A minibinder for an RsiG-like protein, substitution by substitution

The starting design is a 70-residue minibinder that lays its first and third helices against an RsiG-like domain-containing protein from Ferrimicrobium. All structures and outcomes here come from prediction, not experiment.

Target sequence: MDIDKGVSMADLRVQINEWLEEVDELVIGEAPIESLKTLRDSGRRLENSVSYARRVLQTRLDIATDLHAAGAESIVSVVTPHSNPAPLAERHVEVEIPEDDMVSAEAYLRLLVGGDRTHSLDLLDDSQLASYQARLQEGERTISGLRRQLHQRLDSLGSELVRRYQQHSVSGA

Starting design: RRRRRRRKLLRAFYLFRRRRGLRFRSEDQRKKILELMREFEEVVDNGGSPADVEAFFDEIIREIVRAEYR

Co-folded model of the target and the binder:
Amino acid sequence: MDIDKGVSMADLRVQINEWLEEVDELVIGEAPIESLKTLRDSGRRLENSVSYARRVLQTRLDIATDLHAAGAESIVSVVTPHSNPAPLAERHVEVEIPEDDMVSAEAYLRLLVGGDRTHSLDLLDDSQLASYQARLQEGERTISGLRRQLHQRLDSLGSELVRRYQQHSVSGA
Amino acid sequence: RRRRRRRKLLRAFYLFRRRRGLRFRSEDQRKKILELMREFEEVVDNGGSPADVEAFFDEIIREIVRAEYR
């Protein structure tokens, strides 16, 4: 149970860690079905925020890379390798991200990337831009790791819910 | 000098948008993003504050990600 103001503003990382611990303490095969559904629903919200944050980081990194290329010292940098093939499972089709979850993700991104939060890319010299790119790359790795941890547990919860539905369908017949 | 760097940032943003081949989910999203980019150009041309530049940059990125995510 979350308080709209305190927990969602505090730290997405803390919410994720608490959720991971709660799932890891569960004996999934023995948990009440309502507990499984509640954890899946909250985990999906966390995953949406993390996936949004990941996309923002990737977009910022791509633009910083293009900013380097637009410096016109390297003609060869016209083709930028994509860091993101589009796997079928990556996108939540038709899922809208609530405004509060988006705000929480952006607050976490400011903490994760650091960089006094108010420095504009147009004020950075080349050394500062390289440092910014490095921080974005590290942040993207961190976010991608958290996303994988969420997915692993969500898959386990989902598999058990499917198993119980299949048992219910057989019982009902 | 800042004006030149701001125009480089705007150009990088246009190159990213073109290279990415953004797929908008609606014409309203497309119009919103284009309006934000036009406002960003005005800030660049009129020498807006660094805070204004960063705010528009962040808002444009937000709307691009929302357009792809939805």
């Amino acid at each position: 149970m979350d308080i709209d103001k305190g927990v969602s503003m505090a730290d997405l990382r803390v919410q994720i860690n608490e959720w991971l611990e709660e799932v890891d303490e569960l004996v999934i095969g023995e948990a009440p079905i309502e507990s499984l559904k509640t954890l899946r629903d909250s985990g999906r919200r966390l995953e949406n925020s993390v996936s949004y944050a990941r996309r923002v980081l990737q977009t910022r990194l791509d633009i910083a890379t293009d900013l380097h290329a637009a410096g016109a010292e390297s003609i060869v940098s016209v083709v930028t390798p994509h860091s993101n093939p589009a796997p079928l499972a990556e996108r939540h089709v038709e899922v809208e991200i609530p405004e509060d979850d988006m705000v929480s993700a952006e607050a976490y991104l400011r903490l994760l990337v650091g960089g006094d939060r108010t420095h504009s890319l147009d004020l950075l010299d080349d050394s500062q831009l390289a440092s910014y790119q490095a921080r974005l790359q590290e942040g993207e790795r961190t976010i991608s790791g958290l996303r994988r941890q969420l997915h692993q547990r969500l898959d386990s919860l989902g598999s058990e819910l499917v198993r119980r539905y299949q048992q219910h369908s057989v019982s009902g017949a | 000098r800042r004006r030149r760097r701001r125009r480089k940032l705007l150009r990088a943003f246009y190159l990213f948008r073109r290279r990415r081949g953004l797929r908008f989910r609606s014409e309203d999203q497309r119009k919103k993003i284009l309006e934000l980019m036009r406002e960003f150009e005005e800030v660049v041309d009129n020498g807006g504050s660094p805070a204004d530049v960063e705010a528009f940059f962040d808002e444009i990125i937000r709307e691009i990600v929302r357009a792809e995510y939805r």

The binder's first helix runs from the target's D122 and D126 past L67 and I63 to T59. Its third helix sets F57, I61, V65 and Y69 along the target helix bearing I63, R60, R55 and Y52, flanked by salt bridges. Each candidate is compared with the reference, the best design so far.

1. Q: What does R2→I/L9→K/I61→L do? A: It is predicted to destabilize the complex, and no reliable pose emerges. In the reference, these binder residues touch the target's L123, L121 and T59/R60/I63, respectively. A lysine charge beside L121 could be costly, but the substitutions cannot be judged separately.

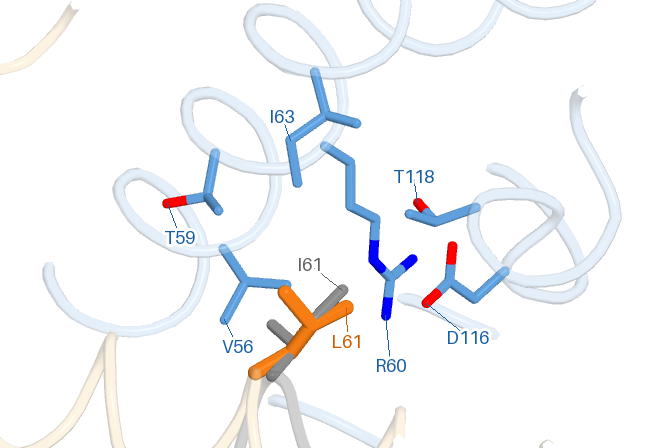
I61→L near target T59, R60 and I63, with the old side chain gray, the new one orange and target residues blue. Each close-up shows one of several predicted models, with close polar atoms joined by dashes; the text goes by what most predictions agree on, which may be fewer bonds.

2. Q: How does L15→Y/E68→W/Y69→T fare? A: Predicted affinity holds about level, and the reference stays. Binder W68 rests against target R55 in place of a salt bridge, T69 gives up the tyrosine's contacts with target N48, S51 and I97, and Y15 only grazes the target. The pose shifts and binder E54 gains a hydrogen bond to target S120, which may offset the losses.

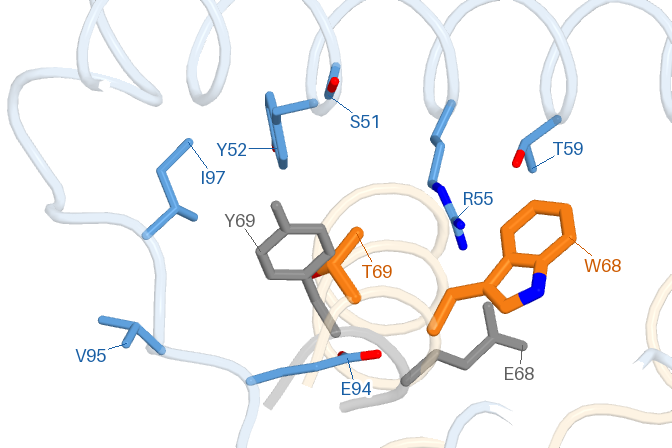
Y69→T and E68→W beside target S51, Y52, R55 and I97.

3. Q: What comes of R6→L/A12→I/F16→M? A: The modelled interface improves greatly, and this becomes the reference. Alanine 12 lay against target D66 and L67, whereas isoleucine reaches a hydrophobic patch of I63, L67, I75 and V78. Binder M16 keeps the phenylalanine's contact with target I63 and trades T59 and D62 for V78. Binder L6 still touches target D122, without the salt bridge. Fuller burial of the patch probably helps, though no single substitution can take the credit.

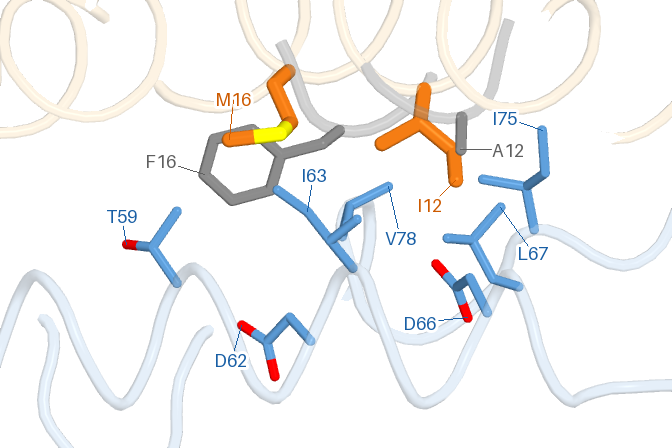
A12→I and F16→M among target I63, L67, I75 and V78.

4. Q: What is the effect of Y69→G? A: Predicted affinity falls sharply. The binder's tyrosine lay against target S51 and I97, while glycine offers only a backbone hydrogen bond to R55. The pose shifts, and at the far end binder R5 loses its hydrogen bonds to the target backbone. The ring may help seat this design.

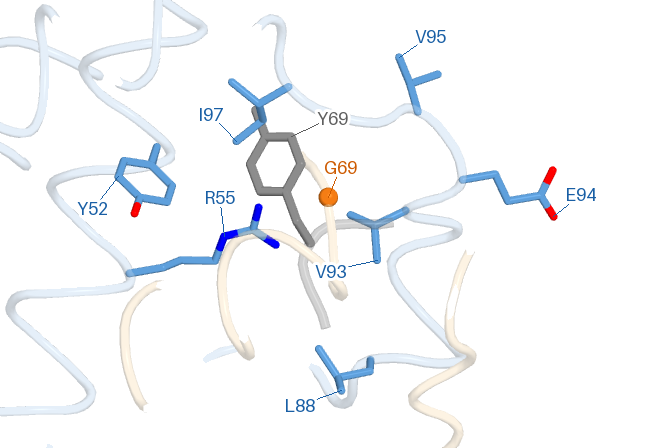
Y69→G near target Y52, R55 and I97.

5. Q: And V65→W? A: It is computed to be strongly unfavorable, with no dependable placement of the binder. The valine nestles among target Y52, R55 and V56, a space probably too tight for tryptophan.

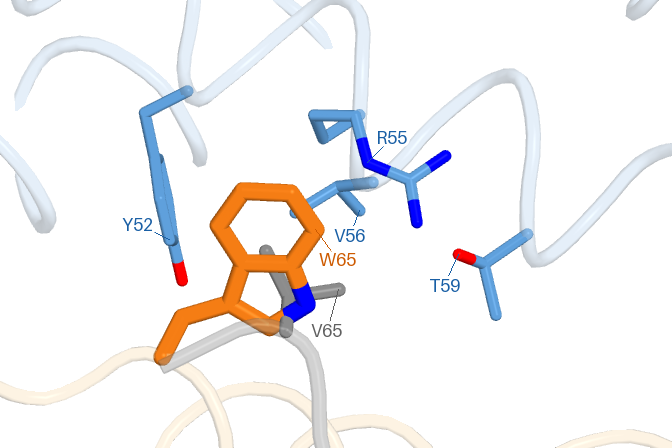
V65→W laid onto the reference pose, with target Y52, R55, V56 and T59.

6. Q: What happens with K8→H? A: The modelled interface deteriorates. The binder's lysine hydrogen-bonds to the backbone of target D66, A69 and G71 and leans on L67 and I75. Histidine keeps only L67, presumably lacking the reach and steady positive charge that suit backbone carbonyls. Added contacts from binder F13 and M16 do not make up the difference.

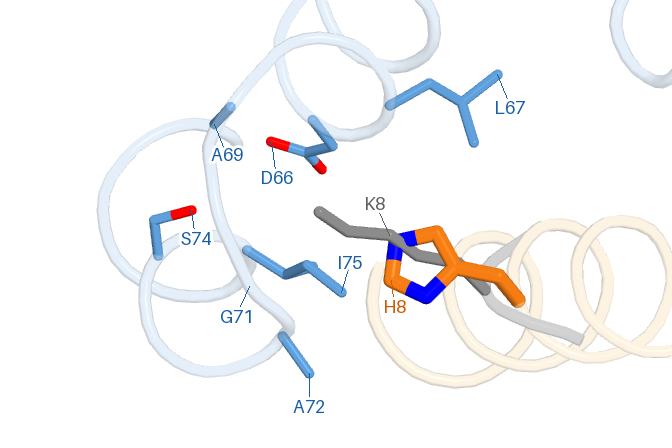
K8→H beside target D66, L67, A69, G71 and I75.

7. Q: Where does R2→M/L9→F/E54→N lead? A: It is predicted to destabilize the complex severely, leaving the pose uncertain. In the reference, binder R2 touches target D122, L9 meets L67, and E54 hydrogen-bonds to H119. Lost charges or crowding by phenylalanine could each contribute.

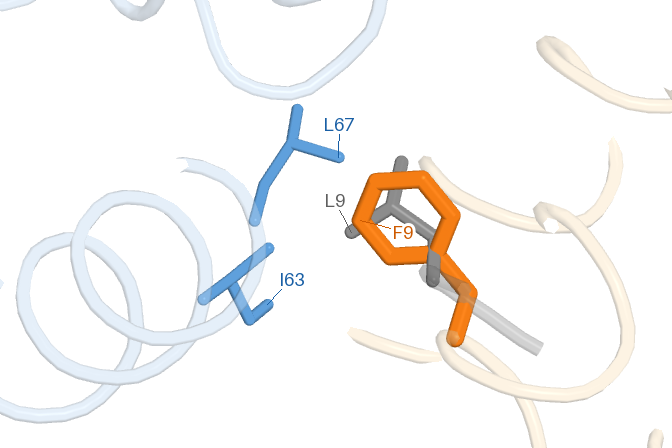
L9→F next to target I63 and L67.

8. Q: How does P50→S compare? A: Predicted affinity rises, and the serine is carried into the new reference. It keeps proline's contact with target L123 and adds a hydrogen bond to D122, which proline cannot donate. That bond is a plausible source of the gain. Elsewhere, binder Y69 picks up target Y52, while binder R20 loses a salt bridge to target D62.

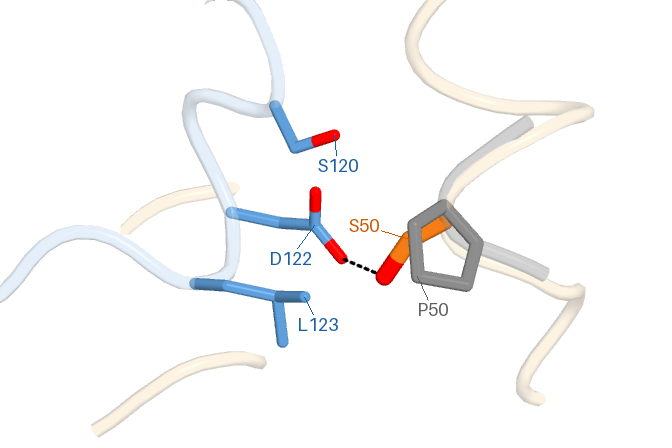
P50→S beside target S120, D122 and L123.

9. Q: What about M37→L/S49→P/Y69→G? A: The combination is computed to be roughly neutral and is not kept. Binder positions 37 and 49 make no lasting target contact before or after. Glycine merely brushes target R55, giving up the tyrosine's hydrogen bond to the N48 backbone and its contacts with Y52 and I97. The contacts do not explain why this costs so little.

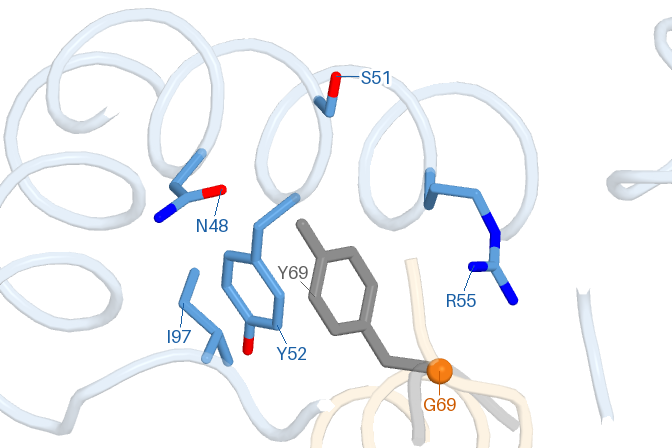
Y69→G with target N48, Y52, R55 and I97.

10. Q: What does Y69→G do alone in this reference? A: The modelled interface deteriorates markedly. The same tyrosine contacts vanish, leaving glancing ones with target R55, V93, E94 and V95. Comparison with candidate 9 suggests that M37→L, S49→P or both compensate, perhaps through the binder's own fold.

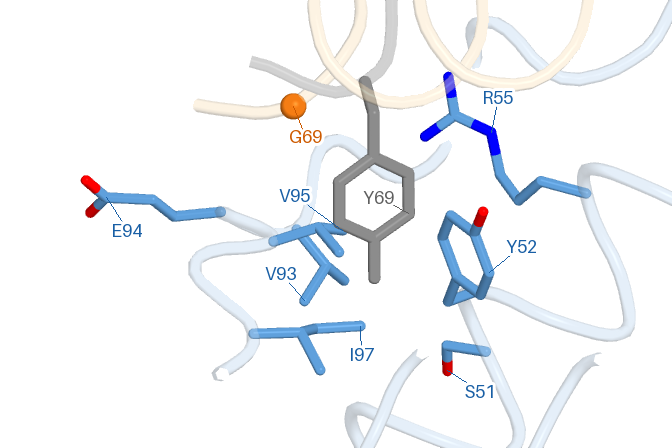
Y69→G near target R55, V93, E94, V95 and I97.

11. Q: How does V65→W fare with S50 in place? A: Predicted affinity again drops steeply, and the binder finds no convincing pose. Valine occupies the same niche among target Y52, R55 and V56, so crowding remains the likely cause.

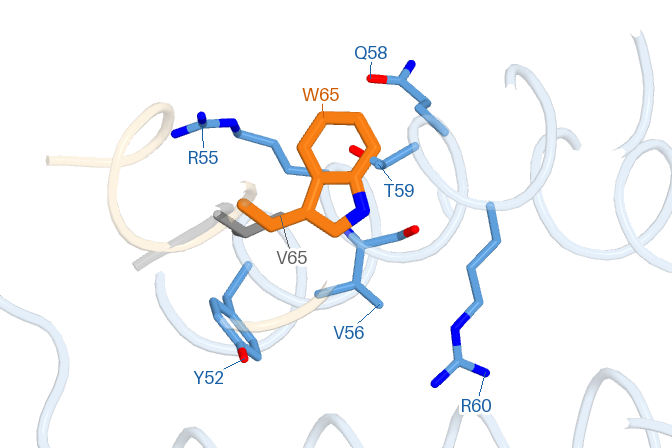
V65→W overlaid on the reference pose, among target Y52, R55 and V56.

12. Q: What follows from L15→Q? A: The modelled interface is essentially as good as before, and the reference stands. The binder's leucine touches target I75, while glutamine makes no persistent contact. With tyrosine also tolerated in candidate 2, this position looks peripheral.

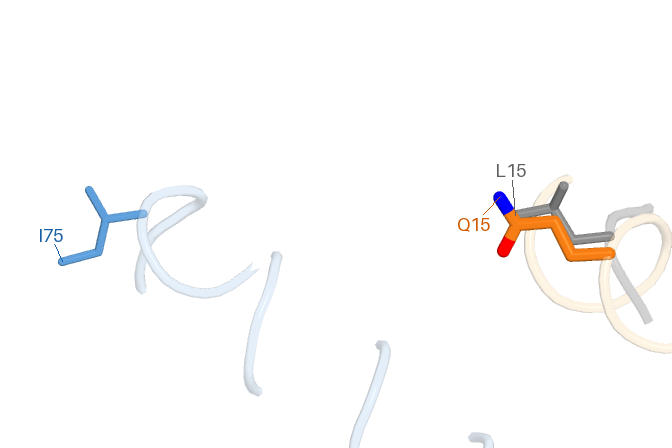
L15→Q beside target I75.

13. Q: What is the result of R2→L/R5→F/I12→Y? A: It is computed to be highly unfavorable, and no trustworthy pose results. Binder R2 and R5 form salt bridges with target D122 and D126, and R5 also hydrogen-bonds to the L121 and L124 backbone. Leucine and phenylalanine side chains can do neither. Tyrosine may also overfill the hydrophobic patch that binder I12 occupies.

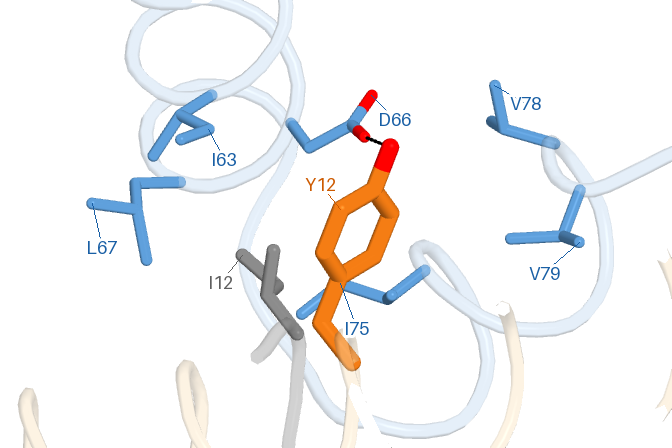
I12→Y among target I63, L67, I75 and V78.

14. Q: And I12→F/E54→H/V65→M? A: Predicted affinity falls a long way, with the pose unresolved. Binder I12 and V65 both give way to larger residues in sites that appear snug, and histidine replaces a glutamate that touches target H119 and hydrogen-bonds to S120. Any of these could be responsible.

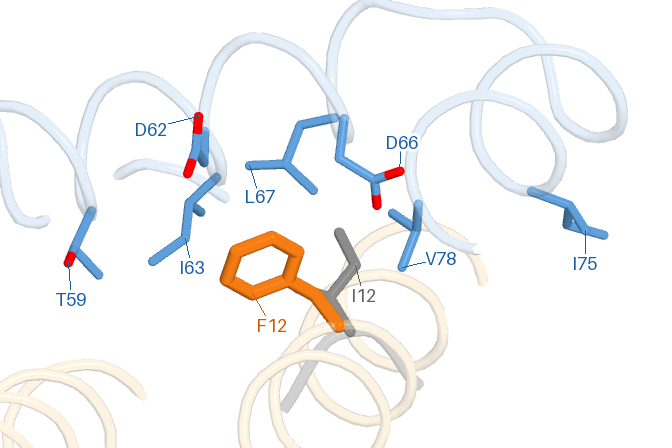
I12→F among target I63, D66, L67, I75 and V78.

15. Q: What does R5→Q/R23→Q/R62→V bring? A: It is predicted to destabilize the complex substantially, and the binder cannot be placed with confidence. The replaced arginines supplied salt bridges to target D126 (from R5) and E106 (from R62), and a hydrogen bond to N84 (from R23). Losing positive charge against an acidic target is a reasonable explanation, though the individual shares are unknown.

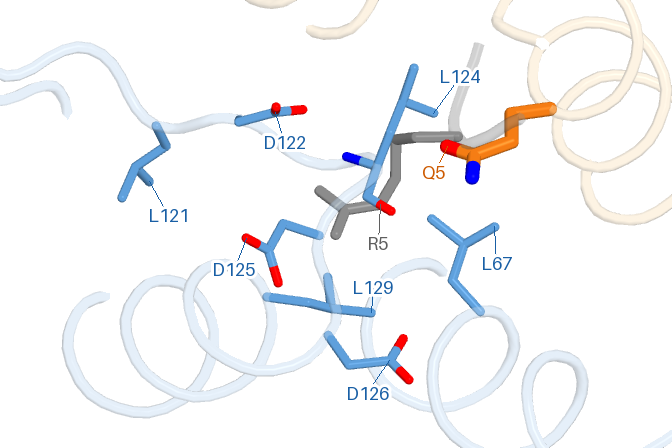
R5→Q near target L121, D122, L124 and D126.

The best design overall is candidate 8, carrying R6→L/A12→I/F16→M/P50→S. Its modelled interface is confidently placed and greatly improved over the start.

Final design: RRRRRLRKLLRIFYLMRRRRGLRFRSEDQRKKILELMREFEEVVDNGGSSADVEAFFDEIIREIVRAEYR

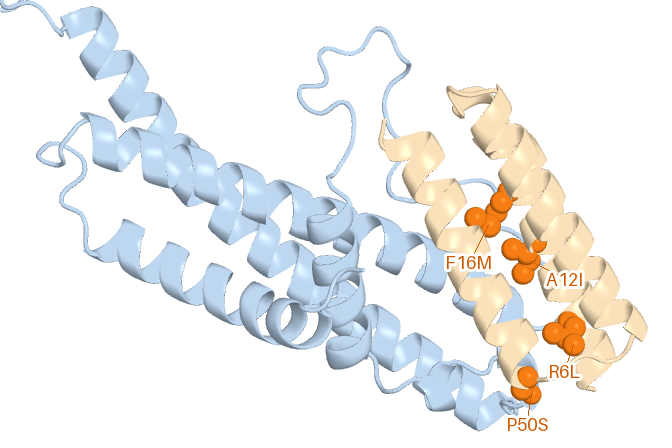
The final complex, with the target pale blue, the binder pale orange and side chains that differ from the start as orange spheres.

So what does this target want? The predictions favor aliphatic side chains against its I63, L67, I75 and V78 patch, supplied by binder I12 and M16, which arrived together with L6. On the third helix they favor a compact valine at 65 and, usually, tyrosine at 69. Binder F57 and I61 cover target I63 alongside them, though neither was tested alone.

Around that core, the favored binder residues are polar: serine at 50 donating a hydrogen bond to target D122, and lysine at 8 reaching the target backbone. The best design also keeps arginines at 2, 5 and 62 facing target acids, and glutamate at 54 near target H119 and S120. Binder position 15 is forgiving.

The predictions argue against tryptophan at 65, histidine at 8 and glycine at 69 on its own. More tentatively, since these came only in combinations, they disfavor aromatics at 12, replacing L9 or E54, and removing those arginines.